# Fitting a minibinder to a bacterial DNA methyltransferase

How can a small helical protein cover a surface that mixes hydrophobic side chains, charges and exposed loop backbone? Burying nonpolar groups is generally favorable, but polar groups stripped of water need new partners. This site on a bacterial methylated-DNA--protein-cysteine methyltransferase poses that problem.

Target sequence: MSKLSVLNYVSPIGEIEIQGTKEAVYSIMFSNRNEPLTRLTEEAPVQVLEECASQLDEYFKGERFKFSFPYAFEGTDFQQKVWNALVTVGYGRTTAYKDIALAIGNEKAIRAVGSANGKNKLSIVIPCHRIIGSNQKLTGYAGGLWRKEWLLQHEKRCLGSKGGLMDERDIFERV

Starting binder, 72 residues: MTKEEIDALPYDESWKVLLDYFAALRRLKNRAKEEGDEEAFLAVDKELFDLYKSMEKRGKAFLKEMKRLQAQ

Folding the sequences together gives this model.
């Protein structure tokens, strides 16, 4: 339907490529380019991508705890169950792979949950950085372990800075 | 804020100040794309690219130092 549009966003932990249509964001992925662009790309980003970038600014400033721009993910029924369960893991909280497997009704699917987590195209918004293993292995985070650790530290620190206005219980209950 | 003033800030304060600057540069790049001004587009992209790489480097160093202090 709508033409895909791209916005390259600078974050404190590197460049993020945002992709979507006029209707929704479909991808938020850390990019790995090693050189500047050498030619003009096709067109300016559509409004929904600018809204996503604006909300990411607020997230990195510690001012946003939930996202409200339209986004969509595409995947198998199993992948979508995993990603929907991840969305319920609140800001500054973590969960184990086994807890997600239990939440989706398939407690034996821990490895498959990890695989689905690693195929998440909507970084930060679907909080794949908030799912951890018993041994802390990062097996599906496209941005790498240091970015996952950075995001967790960021959310923890921002909760501490907001301590007078909101406690961890309030944030958990708002998920 | 000048580059010198920003460089003097701790990492965890500097990127919060830089986010508004990044947003302004992004808007300039988008405007250059819309106007077909390739020279301006590439110049702004070059600046953003150098900033991306700088922030990745500083962010990794910051995290490594935090982990070192936690291990003491």
């Amino acid at each position: 339907m709508s033409k895909l549009s791209v916005l390259n966003y600078v974050s404190p932990i590197g460049e993020i490529e945002i992709q979507g249509t006029k209707e929704a964001v479909y991808s938020i992925m850390f990019s790995n380019r090693n050189e500047p662009l050498t030619r003009l790309t096709e067109e300016a980003p559509v409004q929904v991508l600018e809204e996503c970038a604006s909300q990411l600014d607020e997230y990195f400033k510690g001012e946003r705890f939930k996202f409200s721009f339209p986004y969509a993910f595409e995947g198998t029924d199993f992948q979508q169950k995993v990603w929907n369960a991840l969305v319920t893991v609140g800001y500054g909280r973590t969960t184990a792979y086994k807890d997600i497997a239990l939440a989706i009704g398939n407690e034996k699917a821990i490895r498959a949950v990890g695989s689905a987590n690693g195929k998440n195209k909507l970084s930060i918004v679907i909080p794949c950085h908030r799912i951890i293993g018993s041994n802390q292995k990062l097996t599906g985070y496209a941005g790498g372990l240091w970015r996952k650790e950075w995001l967790l530290q960021h959310e923890k620190r921002c909760l501490g800075s907001k301590g007078g206005l909101m406690d961890e219980r309030d944030i958990f209950e708002r998920v | 804020m000048t580059k010198e003033e920003i460089d003097a800030l701790p990492y965890d304060e500097s990127w919060k100040v830089l986010l508004d600057y990044f947003a302004a540069l992004r808007r300039l790049k988008n405007r250059a794309k819309e106007e077909g001004d390739e020279e301006a587009f590439l110049a702004v992209d070059k600046e953003l690219f150098d900033l991306y790489k700088s922030m990745e480097k500083r962010g990794k160093a910051f995290l490594k130092e935090m982990k070192r202090l936690q291990a003491q």

All structures and binding effects here are computed predictions, not laboratory measurements. Every mutation is in the binder, and each variant is compared with its parent, the best design so far.

## 1. W15→V

Q: W15, in helix 2, rests against target P12, F60, W150 and H154. What happens with a small valine there?

A: Predicted binding is much stronger, and this variant becomes the parent. V15 touches only P12, and binder Y11 loses its hydrogen bond to that residue's backbone. However, binder F62 and M66 now reach target R157, and binder Q70 hydrogen-bonds to target Q153. Removing bulk may let helix 3 settle closer.

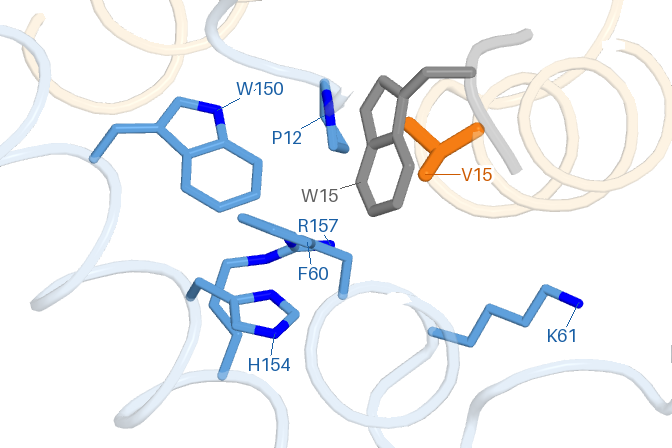
W15→V, with the old side chain gray, the new one orange, and target residues including P12, F60 and W150 blue. Throughout, dashed lines are the polar contacts of just the one model drawn; the discussion ignores those that don't recur across predictions.

## 2. Y21→S and K33→I

Q: In helix 2, Y21 has no lasting target contact, while K33 lies along target loop L40–A44, hydrogen-bonding to T41 and the E43 backbone. What does replacing both do?

A: Predicted binding is essentially unchanged, so the parent stays. I33 touches only target E42 and E43, but binder K29 gains a salt bridge to E42, which may compensate.

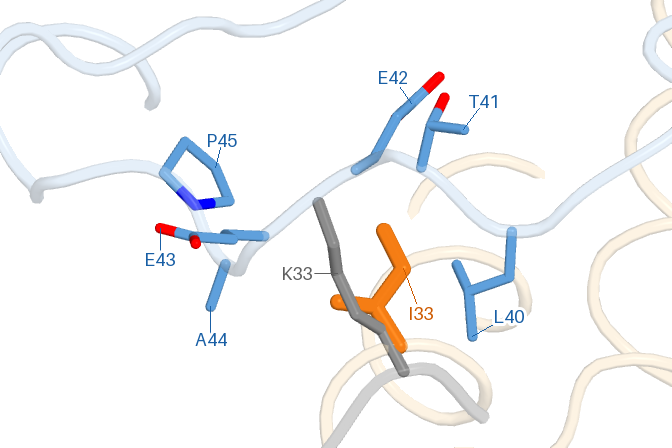
K33→I beside target residues L40 through P45.

## 3. F49→N

Q: F49, in helix 3, covers target loop residues R33 through P36. How does asparagine compare?

A: Predicted affinity decreases. N49 only grazes target R33 and N34, and the binder shifts. A short amide probably cannot replace the ring's broad surface.

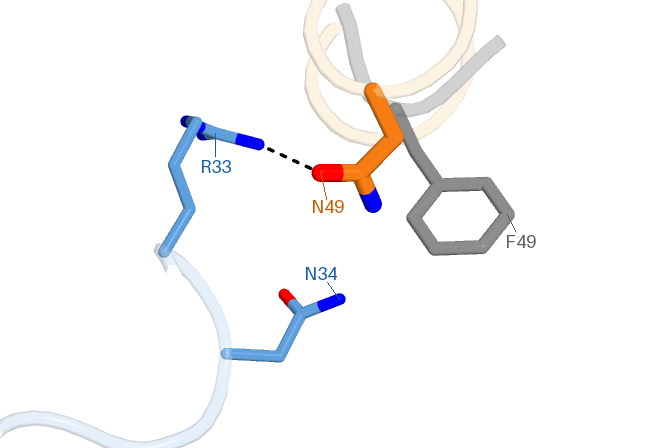
F49→N in superposed binders, near target R33 and N34.

## 4. F49→R

Q: What if a long, charged arginine replaces that ring on target R33–P36?

A: Predicted binding is weaker. Of that stretch, R49 contacts only E35, suggesting that length is no substitute for an aromatic face.

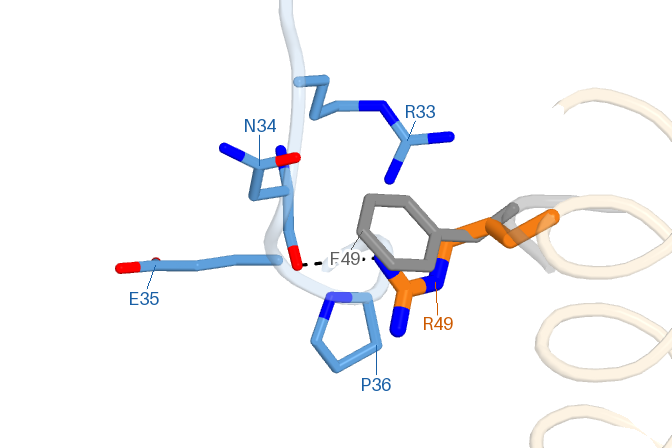
F49→R beside target R33 through P36.

## 5. M1→W and E13→V

Q: Neither M1, in the terminal loop, nor E13, in helix 2, touches the target steadily. What follows from changing both?

A: The pair is predicted to impair binding. Neither new residue makes steady contact. Binder K33 trades its hold on target T41 for a hydrogen bond to the E42 backbone, but the contacts offer no clear explanation.

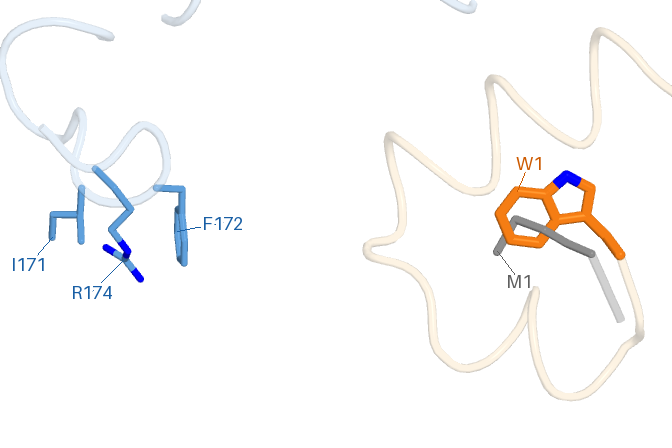
M1→W with target I171, F172 and R174.

## 6. E13→Y and L19→R

Q: E13 has no regular target partner, whereas L19, also in helix 2, meets target P12, F60 and K61. How do tyrosine and arginine fare?

A: Predicted affinity decreases sharply. The binder adopts a different pose, with R19 forming a salt bridge to target D57 and a hydrogen bond to the V10 backbone. Binder Y13 finds no steady partner. Losing leucine's fit may be responsible, though the two mutations cannot be separated here.

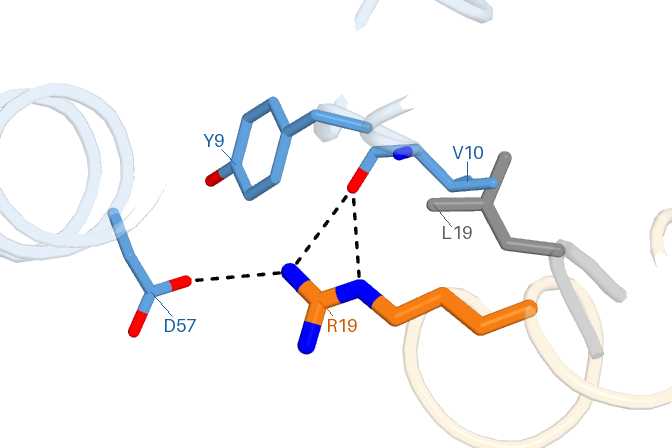
L19→R in superposed binders, near target Y9, V10 and D57.

## 7. F49→D

Q: The target loop under F49 includes the positive R33. What does a negative aspartate do there?

A: Predicted binding is greatly reduced. D49 does form a salt bridge with R33, but the pose shifts and binder N30 loses target P45 and E50. The ion pair apparently cannot repay the lost packing, and nearby target E35 may repel the carboxylate.

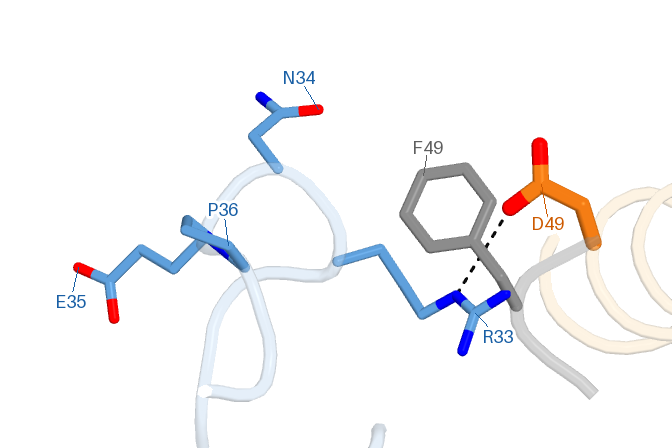
F49→D beside target R33 through P36.

## 8. F49→Y

Q: And if the ring lying on target R33–P36 gains a hydroxyl?

A: Predicted affinity is about the same, and the parent keeps F49. Y49 preserves the packing and adds hydrogen bonds to the backbone of target N34 and E35. These may merely replace bonds to water, leaving the ring as the feature that matters.

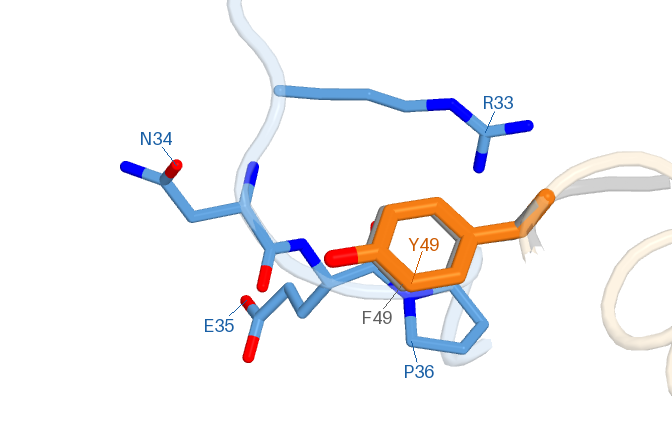
F49→Y beside target R33 through P36.

## 9. L42→R

Q: L42, in helix 3, leans on target L37, T38 and R39. What is the effect of arginine?

A: Predicted binding hardly changes, and the parent stands. R42 retains only target T38, while binder F41 picks up R39. The neighbor may make up for the loss.

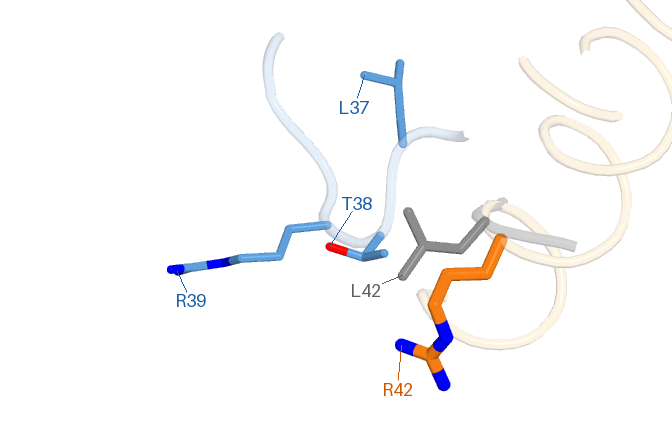
L42→R with target L37, T38 and R39.

## 10. K60→V

Q: K60, in helix 3, lies against target W146. How does valine serve in its place?

A: Predicted binding is far weaker. The variant cannot be placed reliably on the target, so any explanation is tentative. Lysine's long hydrocarbon stem may reach the indole where valine cannot, and valine is also less suited to helices.

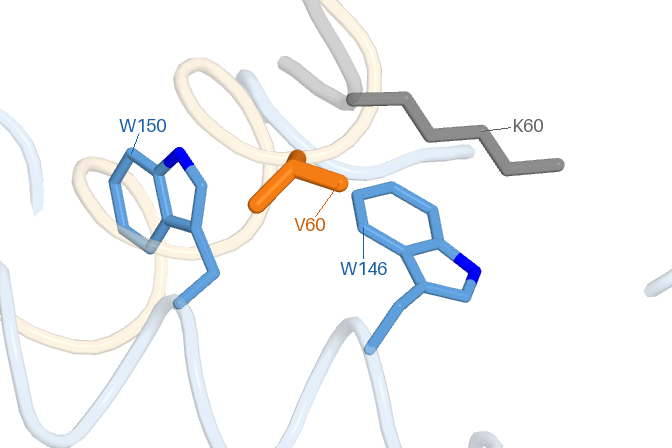
K60→V overlaid on the parent's pose, with target W146 and W150.

## 11. F22→A

Q: F22, in helix 2, touches V10 on a target strand. What comes of removing its ring?

A: Predicted affinity increases, making this the new parent. A22 still touches V10, while binder Y52 gains target R33 and binder E56 gains target I13. A methyl group seems sufficient, and may leave helix 3 room to adjust.

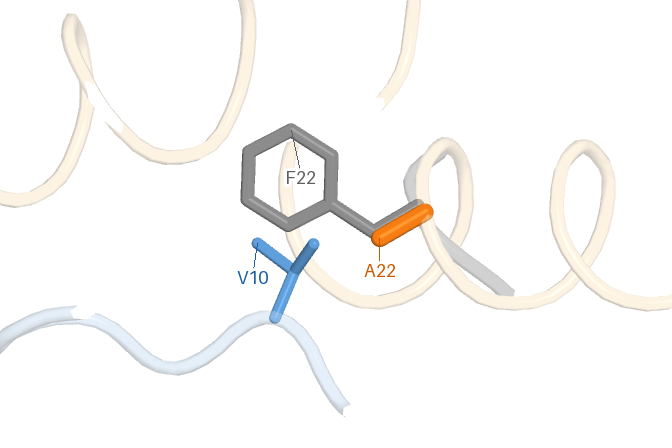
F22→A next to target V10.

## 12. D12→G

Q: D12, early in helix 2, forms a salt bridge with target R157. Where does glycine leave us?

A: The mutation is predicted to impair binding severely. G12 has no stable target contact, and binder E38 loses its hydrogen bond to the backbone of target L40. Both the missing charge pair and a more flexible helix could contribute.

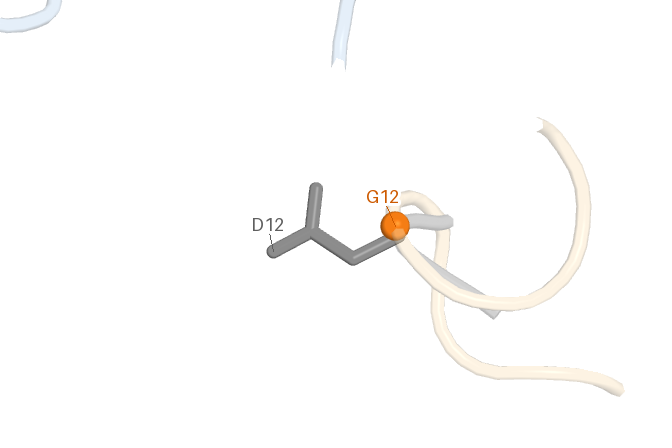
D12→G in superposed binders, with no target residue near enough to draw.

## 13. L19→Y

Q: In the current parent, L19 sits against target F60 and K61. What does tyrosine change?

A: Predicted binding is much reduced. Y19 hydrogen-bonds to target Y9 and D57, yet binder K16 and D20 both lose target K61, breaking a salt bridge in D20's case. The larger ring probably disrupts more than it contributes.

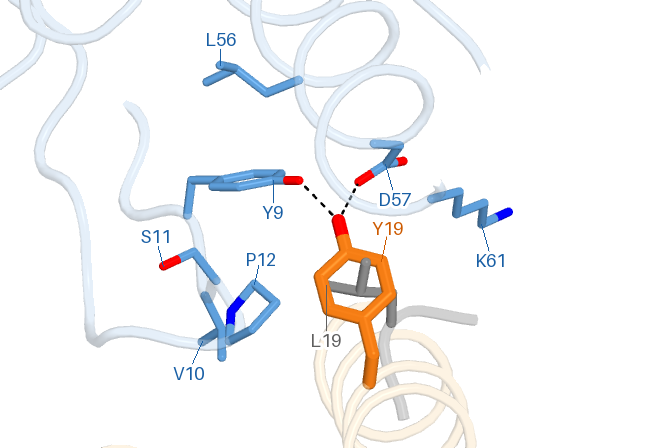
L19→Y among target Y9, P12, D57 and K61.

## 14. K33→A and Y52→A

Q: K33 follows the target loop around E43. Y52, in helix 3, contacts target V10, G14, E15 and R33, hydrogen-bonding to the R33 backbone. What if both become alanine?

A: Predicted binding is improved, and both mutations pass into the parent. A33 only brushes the loop, and A52 retains target V10 and E15. Binder N30 and E34 now reach target A44, and binder L48 regains V10. Smaller side chains may allow a closer fit, although neither mutation can be credited alone.

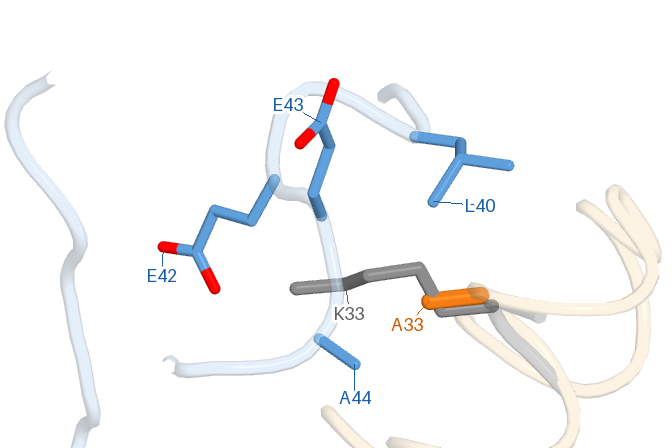
K33→A beside target L40, E42, E43 and A44.

## 15. K29→W

Q: K29, in helix 2, pairs with target E42 but sits near the like charge of target R33. How does tryptophan compare?

A: Predicted binding is roughly unchanged, so the parent is retained. W29 rests on E42, and binder R26 gains target Y9 and D57. Removing an attraction and a repulsion together may have little net effect.

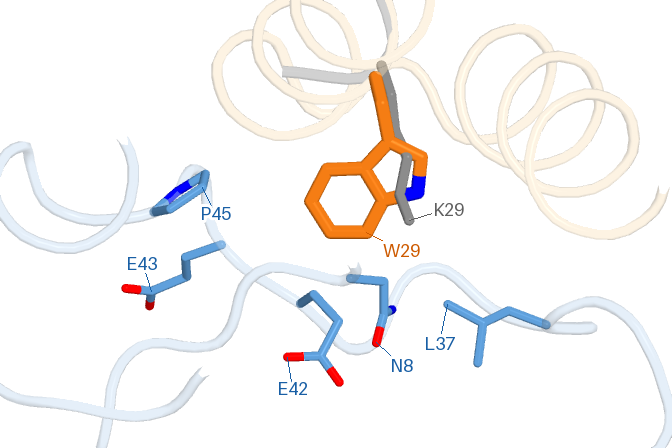
K29→W with target N8, L37, E42, E43 and P45.

## What this target asks of a binder

The best design overall is variant 14, carrying W15→V, F22→A, K33→A and Y52→A. Its predicted binding is far stronger than the starting design's, and its interface is modelled with confidence.

Final sequence: MTKEEIDALPYDESVKVLLDYAAALRRLKNRAAEEGDEEAFLAVDKELFDLAKSMEKRGKAFLKEMKRLQAQ

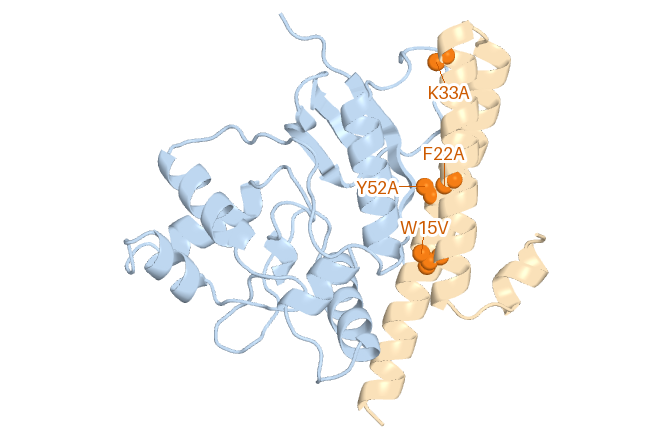
The final complex, with the target pale blue, the binder pale orange, and side chains that differ from the start as orange spheres.

On helix 3, the predictions favor an aromatic ring, F or Y, at binder position 49 over target R33–P36, and the long K60 against target W146. On helix 2, they favor the acidic D12 opposite target R157, and leucine at 19 beside the salt bridge from binder D20 to target K61. Small residues are preferred at binder positions 15 and 22, and at 33 and 52 when changed together. Positions 29 and 42 tolerate the replacements tried.

The predictions argue against a small polar or a charged residue at 49, glycine at 12, valine at 60, and tyrosine or probably arginine at 19. At this site, a new hydrogen bond or salt bridge appears to be worth little if it disturbs the surrounding fit.